Side-chain substitutions in a minibinder against a bacterial rhodanese domain-containing protein

The target was a rhodanese domain-containing protein from bacteria.

Target sequence: MPYQINFNMSIECIDKDELLRRINEKSASDFVIVDTVAKYDGNKYKIKGAKTVPYPEVVDRRSELAEFDEIIIYCKHKDCIASKKAALGLKLLNIPNVKVYEGGIDEWTALNLPLENE

Starting binder sequence: QSLKETAKIIFPLIKDLIREFLPGVKDIKLEGFSIAKENEDYTDYNADLSYRFEGVNYRDRYEVRLPN

Here is the predicted structure of the unmutated complex.
Amino acid sequence: MPYQINFNMSIECIDKDELLRRINEKSASDFVIVDTVAKYDGNKYKIKGAKTVPYPEVVDRRSELAEFDEIIIYCKHKDCIASKKAALGLKLLNIPNVKVYEGGIDEWTALNLPLENE
Amino acid sequence: QSLKETAKIIFPLIKDLIREFLPGVKDIKLEGFSIAKENEDYTDYNADLSYRFEGVNYRDRYEVRLPN
């Protein structure tokens, strides 16, 4: 491939500590955590407070997400690209304040951070 | 003509990327193409794009980075 096109469309990424702070803060902050993978992984668990929206449905169900001030999307692990693709799709539709938690459910579970049942 | 030739090469690739991120998008058009920033290592271009998704028209400016 002689050309690499990189849309200079940055997607803000947050780490586990930033996400945990949002979960524990219970402030007036209006955010939604989006689990894109729980249904496909056969896993019955998601990050505490997450809304399950399978990857192929995220753009179609954007009205459920756009009512929040901040949208935080995650998938399985750091190398999974589904969350970034979903975030870029939302950004192309002018939905603001979309972020990705890169560590995903694998990191969250490995660190025994707060989970809940699907 | 270099800018115009760059646009002809780049726009099909931009369309493929947008279709990857927005399956079902239609009527992708390049409304403008200009240099945003240059340095020794790369050139950033402004690509003014319009497209239609689920009956709604969108128009936005995106930066595209190419190495020199």
């Amino acid at each position: 491939m002689p050309y690499q096109i990189n849309f200079n469309m940055s997607i803000e990424c947050i780490d586990k500590d930033e996400l945990l702070r949002r979960i524990n803060e219970k402030s007036a902050s209006d955010f939604v955590i989006v689990d894109t993978v729980a249904k496909y992984d056969g896993n019955k668990y998601k990050i505490k407070g997450a809304k399950t929206v399978p990857y192929p449905e995220v753009v179609d169900r954007r009205s459920e997400l756009a009512e929040f001030d901040e949208i935080i999307i995650y998938c399985k692990h750091k190398d999974c690209i589904a969350s970034k693709k979903a975030a870029l799709g939302l950004k192309l539709l002018n939905i603001p304040n979309v972020k990705v938690y890169e560590g995903g459910i694998d990191e969250w579970t490995a660190l025994n951070l707060p989970l809940e049942n699907e | 003509q270099s800018l115009k030739e760059t646009a002809k090469i780049i726009f099909p690739l931009i369309k493929d990327l947008i279709r990857e991120f927005l399956p079902g998008v239609k009527d992708i058009k390049l409304e403008g193409f200009s240099i945003a920033k240059e340095n020794e290592d790369y050139t950033d271009y402004n690509a003014d794009l319009s497209y239609r998704f689920e009956g709604v028209n969108y128009r936005d400016r995106y930066e595209v980075r190419l190495p020199n």

All structures and binding effects described here came from computational prediction, not laboratory measurement.

The first variant carried Y51->F in the binder's second strand, where the tyrosine lay against target L92 and hydrogen-bonded to its backbone. After this substitution, the binder was predicted to bind tighter. F51 kept the packing without the hydrogen bond, so burying the hydroxyl may have cost more than the bond repaid. This variant became the parent sequence.

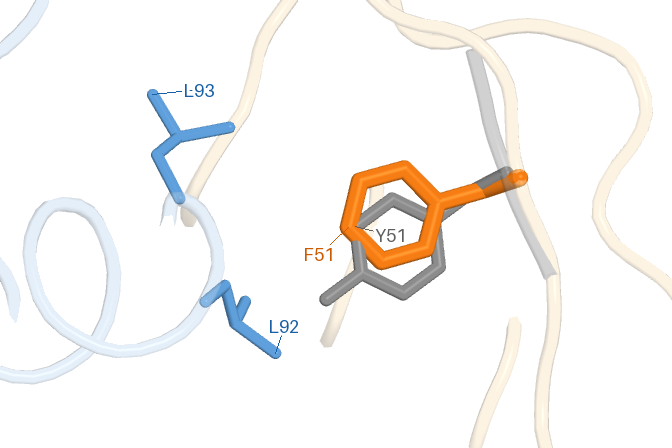
Y51->F beside target L92 and L93, with the old side chain gray, the new one orange and target residues blue. In every panel, a dashed line is a polar contact in that particular model; only those that persist from model to model count as bonds in the text.

In the binder's helix, L13->I replaced a leucine that touched target I5. The predicted binding outlook was neutral. Isoleucine reached the same residue, suggesting that either branching pattern suited this hydrophobic contact. The parent sequence kept L13.

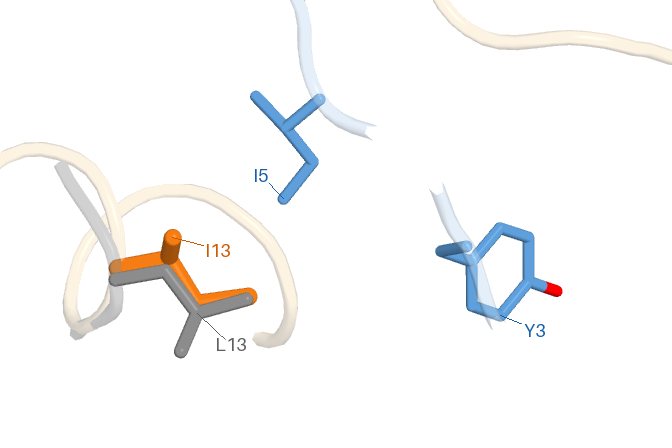
L13->I with target Y3 and I5.

Farther along the helix, F21->L removed a ring that rested on target K85, L88 and L92. Following this substitution, predicted binding was greatly enhanced. L21 met target Y55, K85, L88 and G89, while binder L17 gained target L88 and binder E20 formed a hydrogen bond to target Y55, although some packing elsewhere was lost. The smaller side chain probably let the helix settle better against the target. L21 was carried forward.

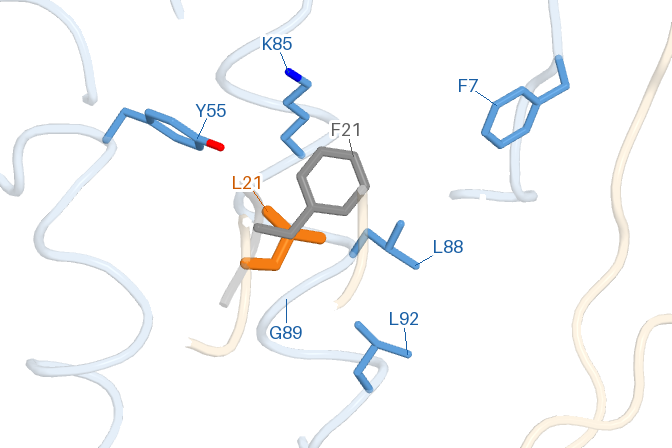
F21->L with target F7, Y55, K85, L88, G89 and L92.

In the binder's third strand, Y62->L replaced a tyrosine that contacted target M9, K91 and L92. The modelled complex was about equally stable. L62 touched target L88 instead, and binder D60 picked up target L92, so the new contacts may have offset those lost. The parent sequence was unchanged.

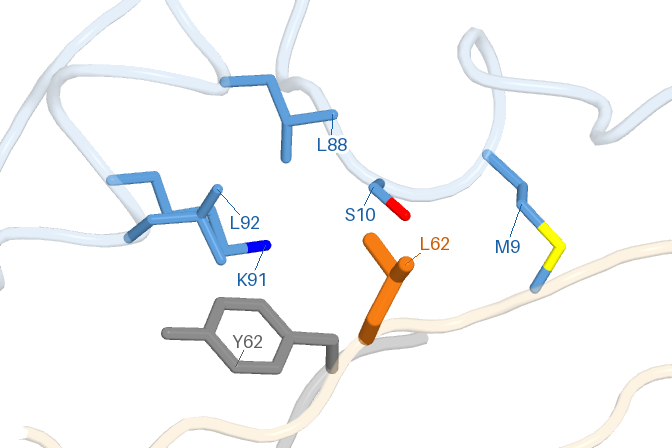
Y62->L with target M9, S10, L88, K91 and L92.

F51->M exchanged the binder ring lying on target L92 for a flexible side chain. After this substitution, the binder was expected to bind much as before. Methionine still covered L92, consistent with a position that needed nonpolar surface more than an aromatic ring. F51 stayed.

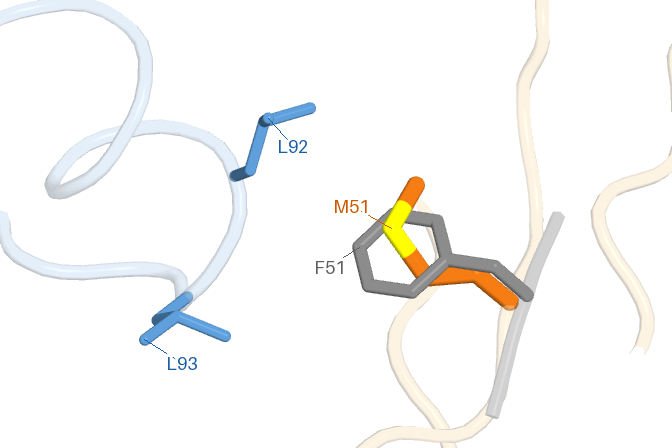
F51->M with target L92 and L93.

E20->K reversed the charge of a binder helix residue that formed a salt bridge with target K85 and a hydrogen bond with target Y55. The computed binding outlook was strongly negative. K20 made neither interaction and only grazed Y55, and binder L17 and L21 lost some packing. Placing a positive charge near K85 probably turned attraction into repulsion. The variant was set aside.

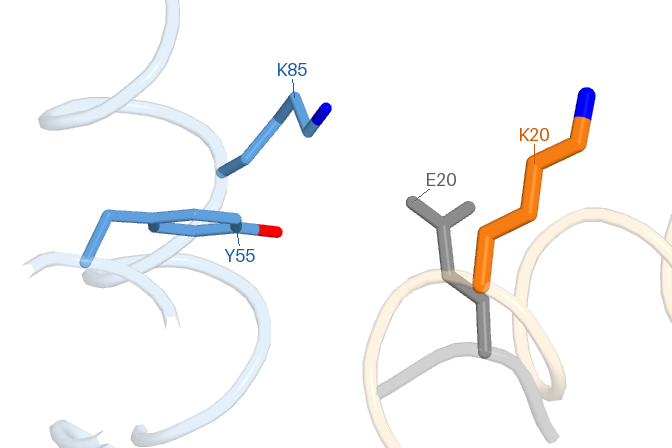
E20->K with target Y55 and K85.

E20->I put a nonpolar side chain in place of that same partner of target K85 and Y55. Following this substitution, predicted binding was reduced. I20 made only glancing contact with either residue. The penalty was smaller than with lysine, as might be expected from losing a salt bridge without adding repulsion. The parent sequence kept E20.

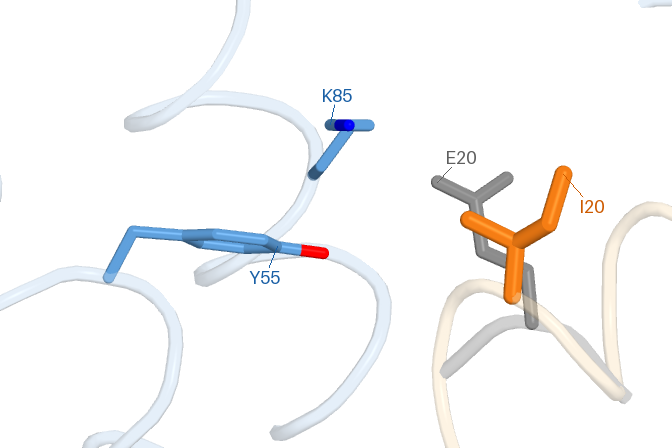
E20->I with target Y55 and K85.

The next variant combined L21->A and R65->A. Binder L21 had touched target Y55, K85, L88 and G89, while R65, in the third strand, made a backbone hydrogen bond with target N8. The complex was predicted to be about as stable as before. A21 retained only L88, and the backbone bond survived, as it required no particular side chain. Binder E20 lost its hydrogen bond to target Y55 without an evident net cost. The tolerance of alanine suggested that F21->L had helped mainly by removing bulk, though the paired substitution left this uncertain. Neither alanine was kept.

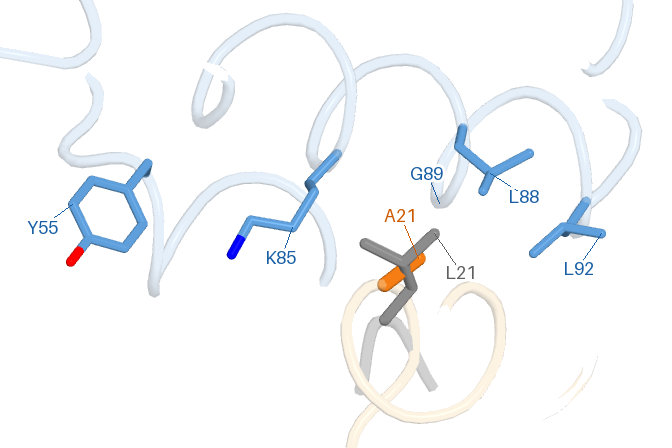
L21->A with target Y55, K85, L88, G89 and L92.

I10->A was then paired with Y62->L. In the binder's helix, I10 had leaned on target F7, while Y62 contacted target M9, K91 and L92. After these substitutions, the binder was predicted to bind tighter. A10 only brushed target I5, and L62 met target L88. Binder I14 shifted from target F7 to I5, binder E20 gained a hydrogen bond to target Q4, and binder D60 reached target L92. Because Y62->L alone had been neutral, the gain appeared to need I10->A, either by itself or in combination. Perhaps the smaller residue made room for the target's N-terminal loop. Both substitutions entered the parent sequence.

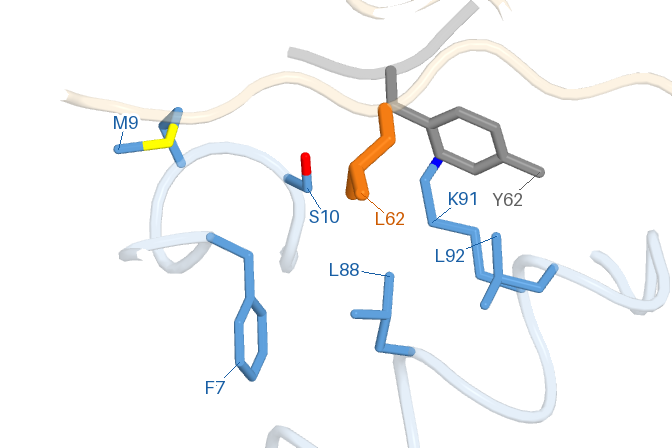
Y62->L with target F7, M9, S10, L88, K91 and L92.

L62->Q placed a polar amide where the binder's leucine touched target L88. The predicted outlook for binding was negative. Q62 lay against target F7 and L92 instead, and neighboring binder E63 lost a backbone hydrogen bond to target S10. These greasy surroundings probably suited leucine or a tyrosine ring better than an amide, which is costly to remove from water. L62 was retained.

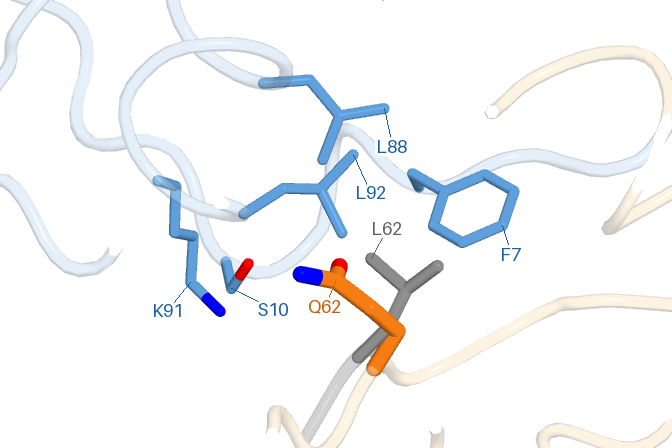
L62->Q with target F7, S10, L88, K91 and L92.

Another variant joined L13->A and E20->N in the binder's helix. L13 had touched target I5, while E20 bonded to target Q4, Y55 and K85. Following these substitutions, computed binding was reduced. A13 scarcely reached target I5 and F7, and N20 kept only the hydrogen bond to Y55. Loss of the salt bridge fitted the other results at position 20, but thinner packing at position 13 could also have contributed. Neither change was adopted.

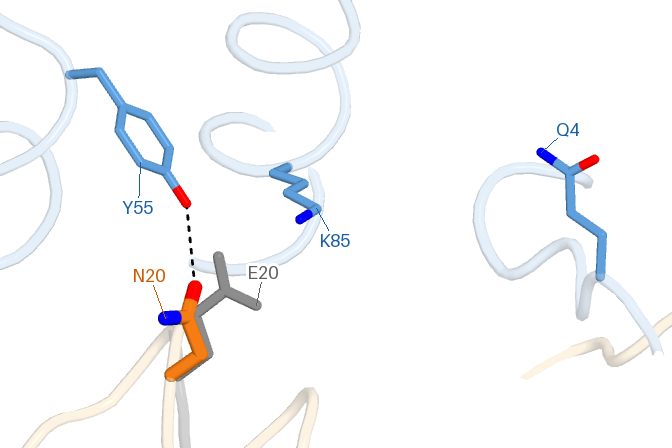
E20->N with target Q4, Y55 and K85.

In the loop after the binder's helix, L22->F enlarged a residue nestled against target V59, L92 and L93. The modelled complex was about equally stable. F22 kept those contacts and added target G89, while contacts elsewhere were both gained and lost. The site apparently had room for a ring but offered no net reward for it. L22 stayed.

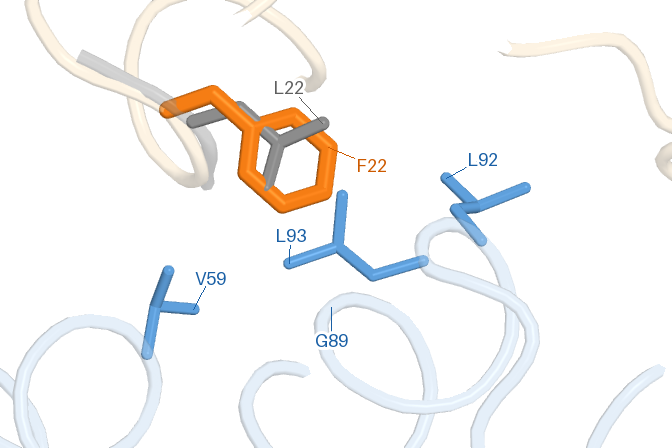
L22->F with target V59, G89, L92 and L93.

V64->L lengthened a side chain in the binder's third strand that touched target I5. After this substitution, the binder was predicted to bind more loosely. L64 still met I5, but binder I14 lost its contact there and binder E20 lost its bond to target Q4. The extra length may have nudged the target's loop out of place. The parent sequence kept V64.

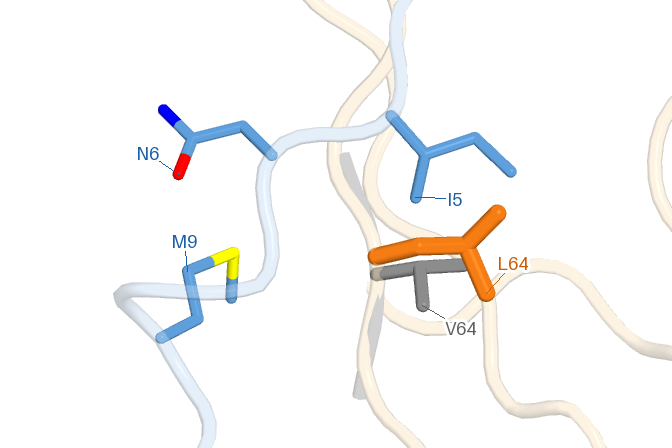
V64->L with target I5, N6 and M9.

L22->I came together with D44->K. Binder L22 had contacted target V59, L92 and L93, whereas D44, in the second strand, only skimmed target M9. The computed binding outlook was negative. I22 lost V59, K44 made no lasting contact, and binder L17 came away from target L88. Branching close to the backbone may have shortened the reach of position 22, but this could not be separated from the charge reversal. Both were set aside.

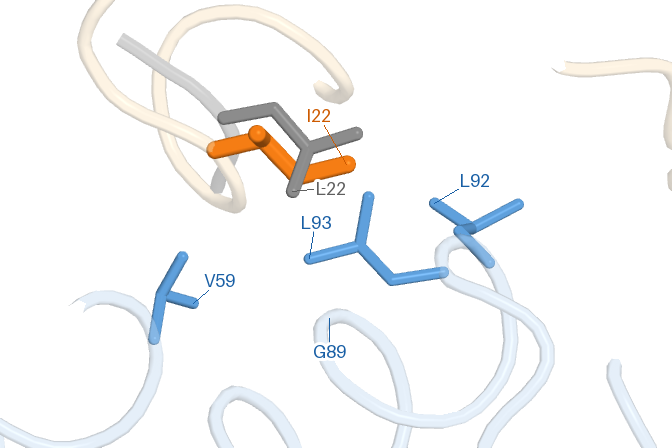
L22->I with target V59, G89, L92 and L93.

V64->A trimmed the binder valine resting on target I5. Following this substitution, predicted binding was reduced. A64 touched target F7 instead, and binder I14 also moved from I5 to F7. Since leucine had also done worse, valine's intermediate size and its preference for strands probably both mattered. V64 remained.

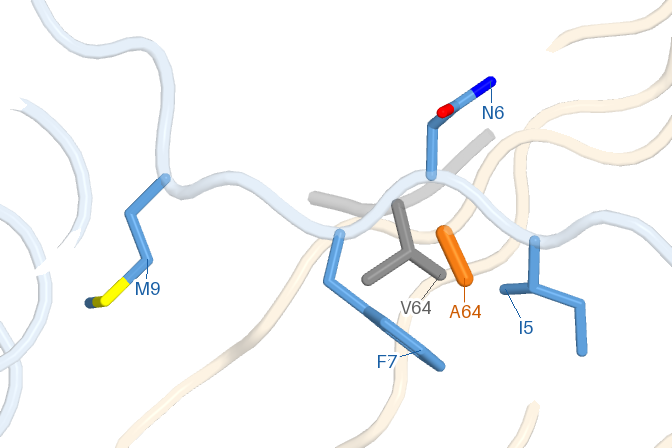
V64->A with target I5, N6, F7 and M9.

R65->E reversed the charge of a binder residue that, in this parent sequence, paired with the backbone of target N6 and lay against N6 and M9. The complex was predicted to be about equally stable. E65 preserved those contacts and added a hydrogen bond to N6. As with alanine, the backbone seemed to matter more here than the side chain. The substitution was not kept.

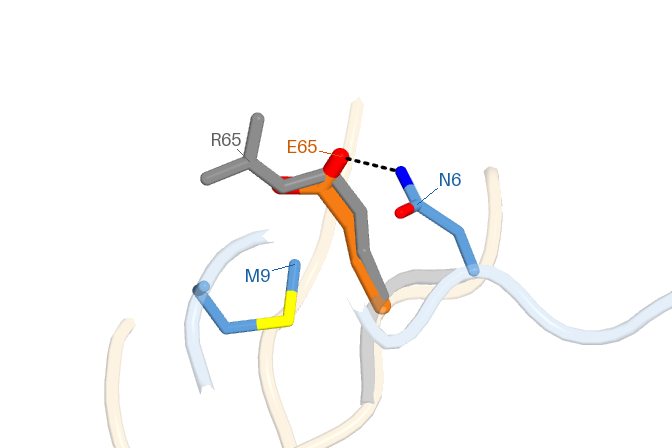
R65->E with target N6 and M9.

The best design overall carried I10->A, F21->L, Y51->F and Y62->L, and was predicted to bind far better than the starting binder.

Final binder sequence: QSLKETAKIAFPLIKDLIRELLPGVKDIKLEGFSIAKENEDYTDYNADLSFRFEGVNYRDRLEVRLPN

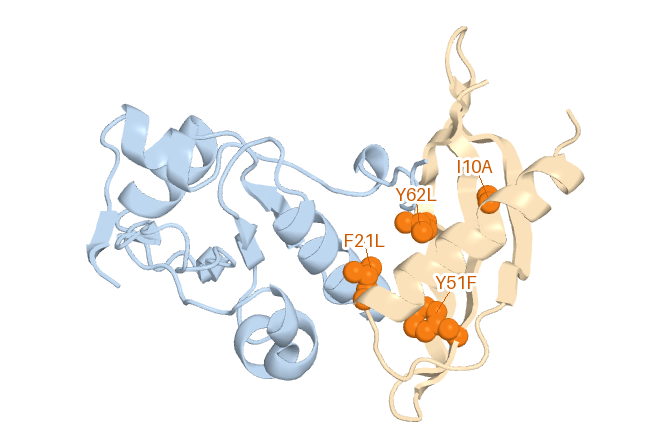
The whole final complex, with the target pale blue, the binder pale orange and side chains that differ from the start as orange spheres.

For this target, the predictions favored a well-fitted hydrophobic face with an acidic anchor. Glutamate at binder position 20 supplied that anchor beside target K85 and Y55. Binder L17, L21, L22, F51, F53 and L62 covered the target's nonpolar patch of V59, L88, L92 and L93. Position 21 favored something smaller than phenylalanine, position 22 accepted leucine or phenylalanine, and position 51 preferred phenylalanine or methionine to tyrosine. Along the target's N-terminal loop, the predictions favored binder L13, I14 and V64 around target I5, alanine at position 10 in the company of L62, and backbone pairing at position 65, whose side chain could vary.

The clearest predicted liability was a positive charge at binder position 20. The predictions also argued against removing the acid there, putting a bulky ring at 21 or glutamine at 62, and either lengthening or shortening the valine at 64.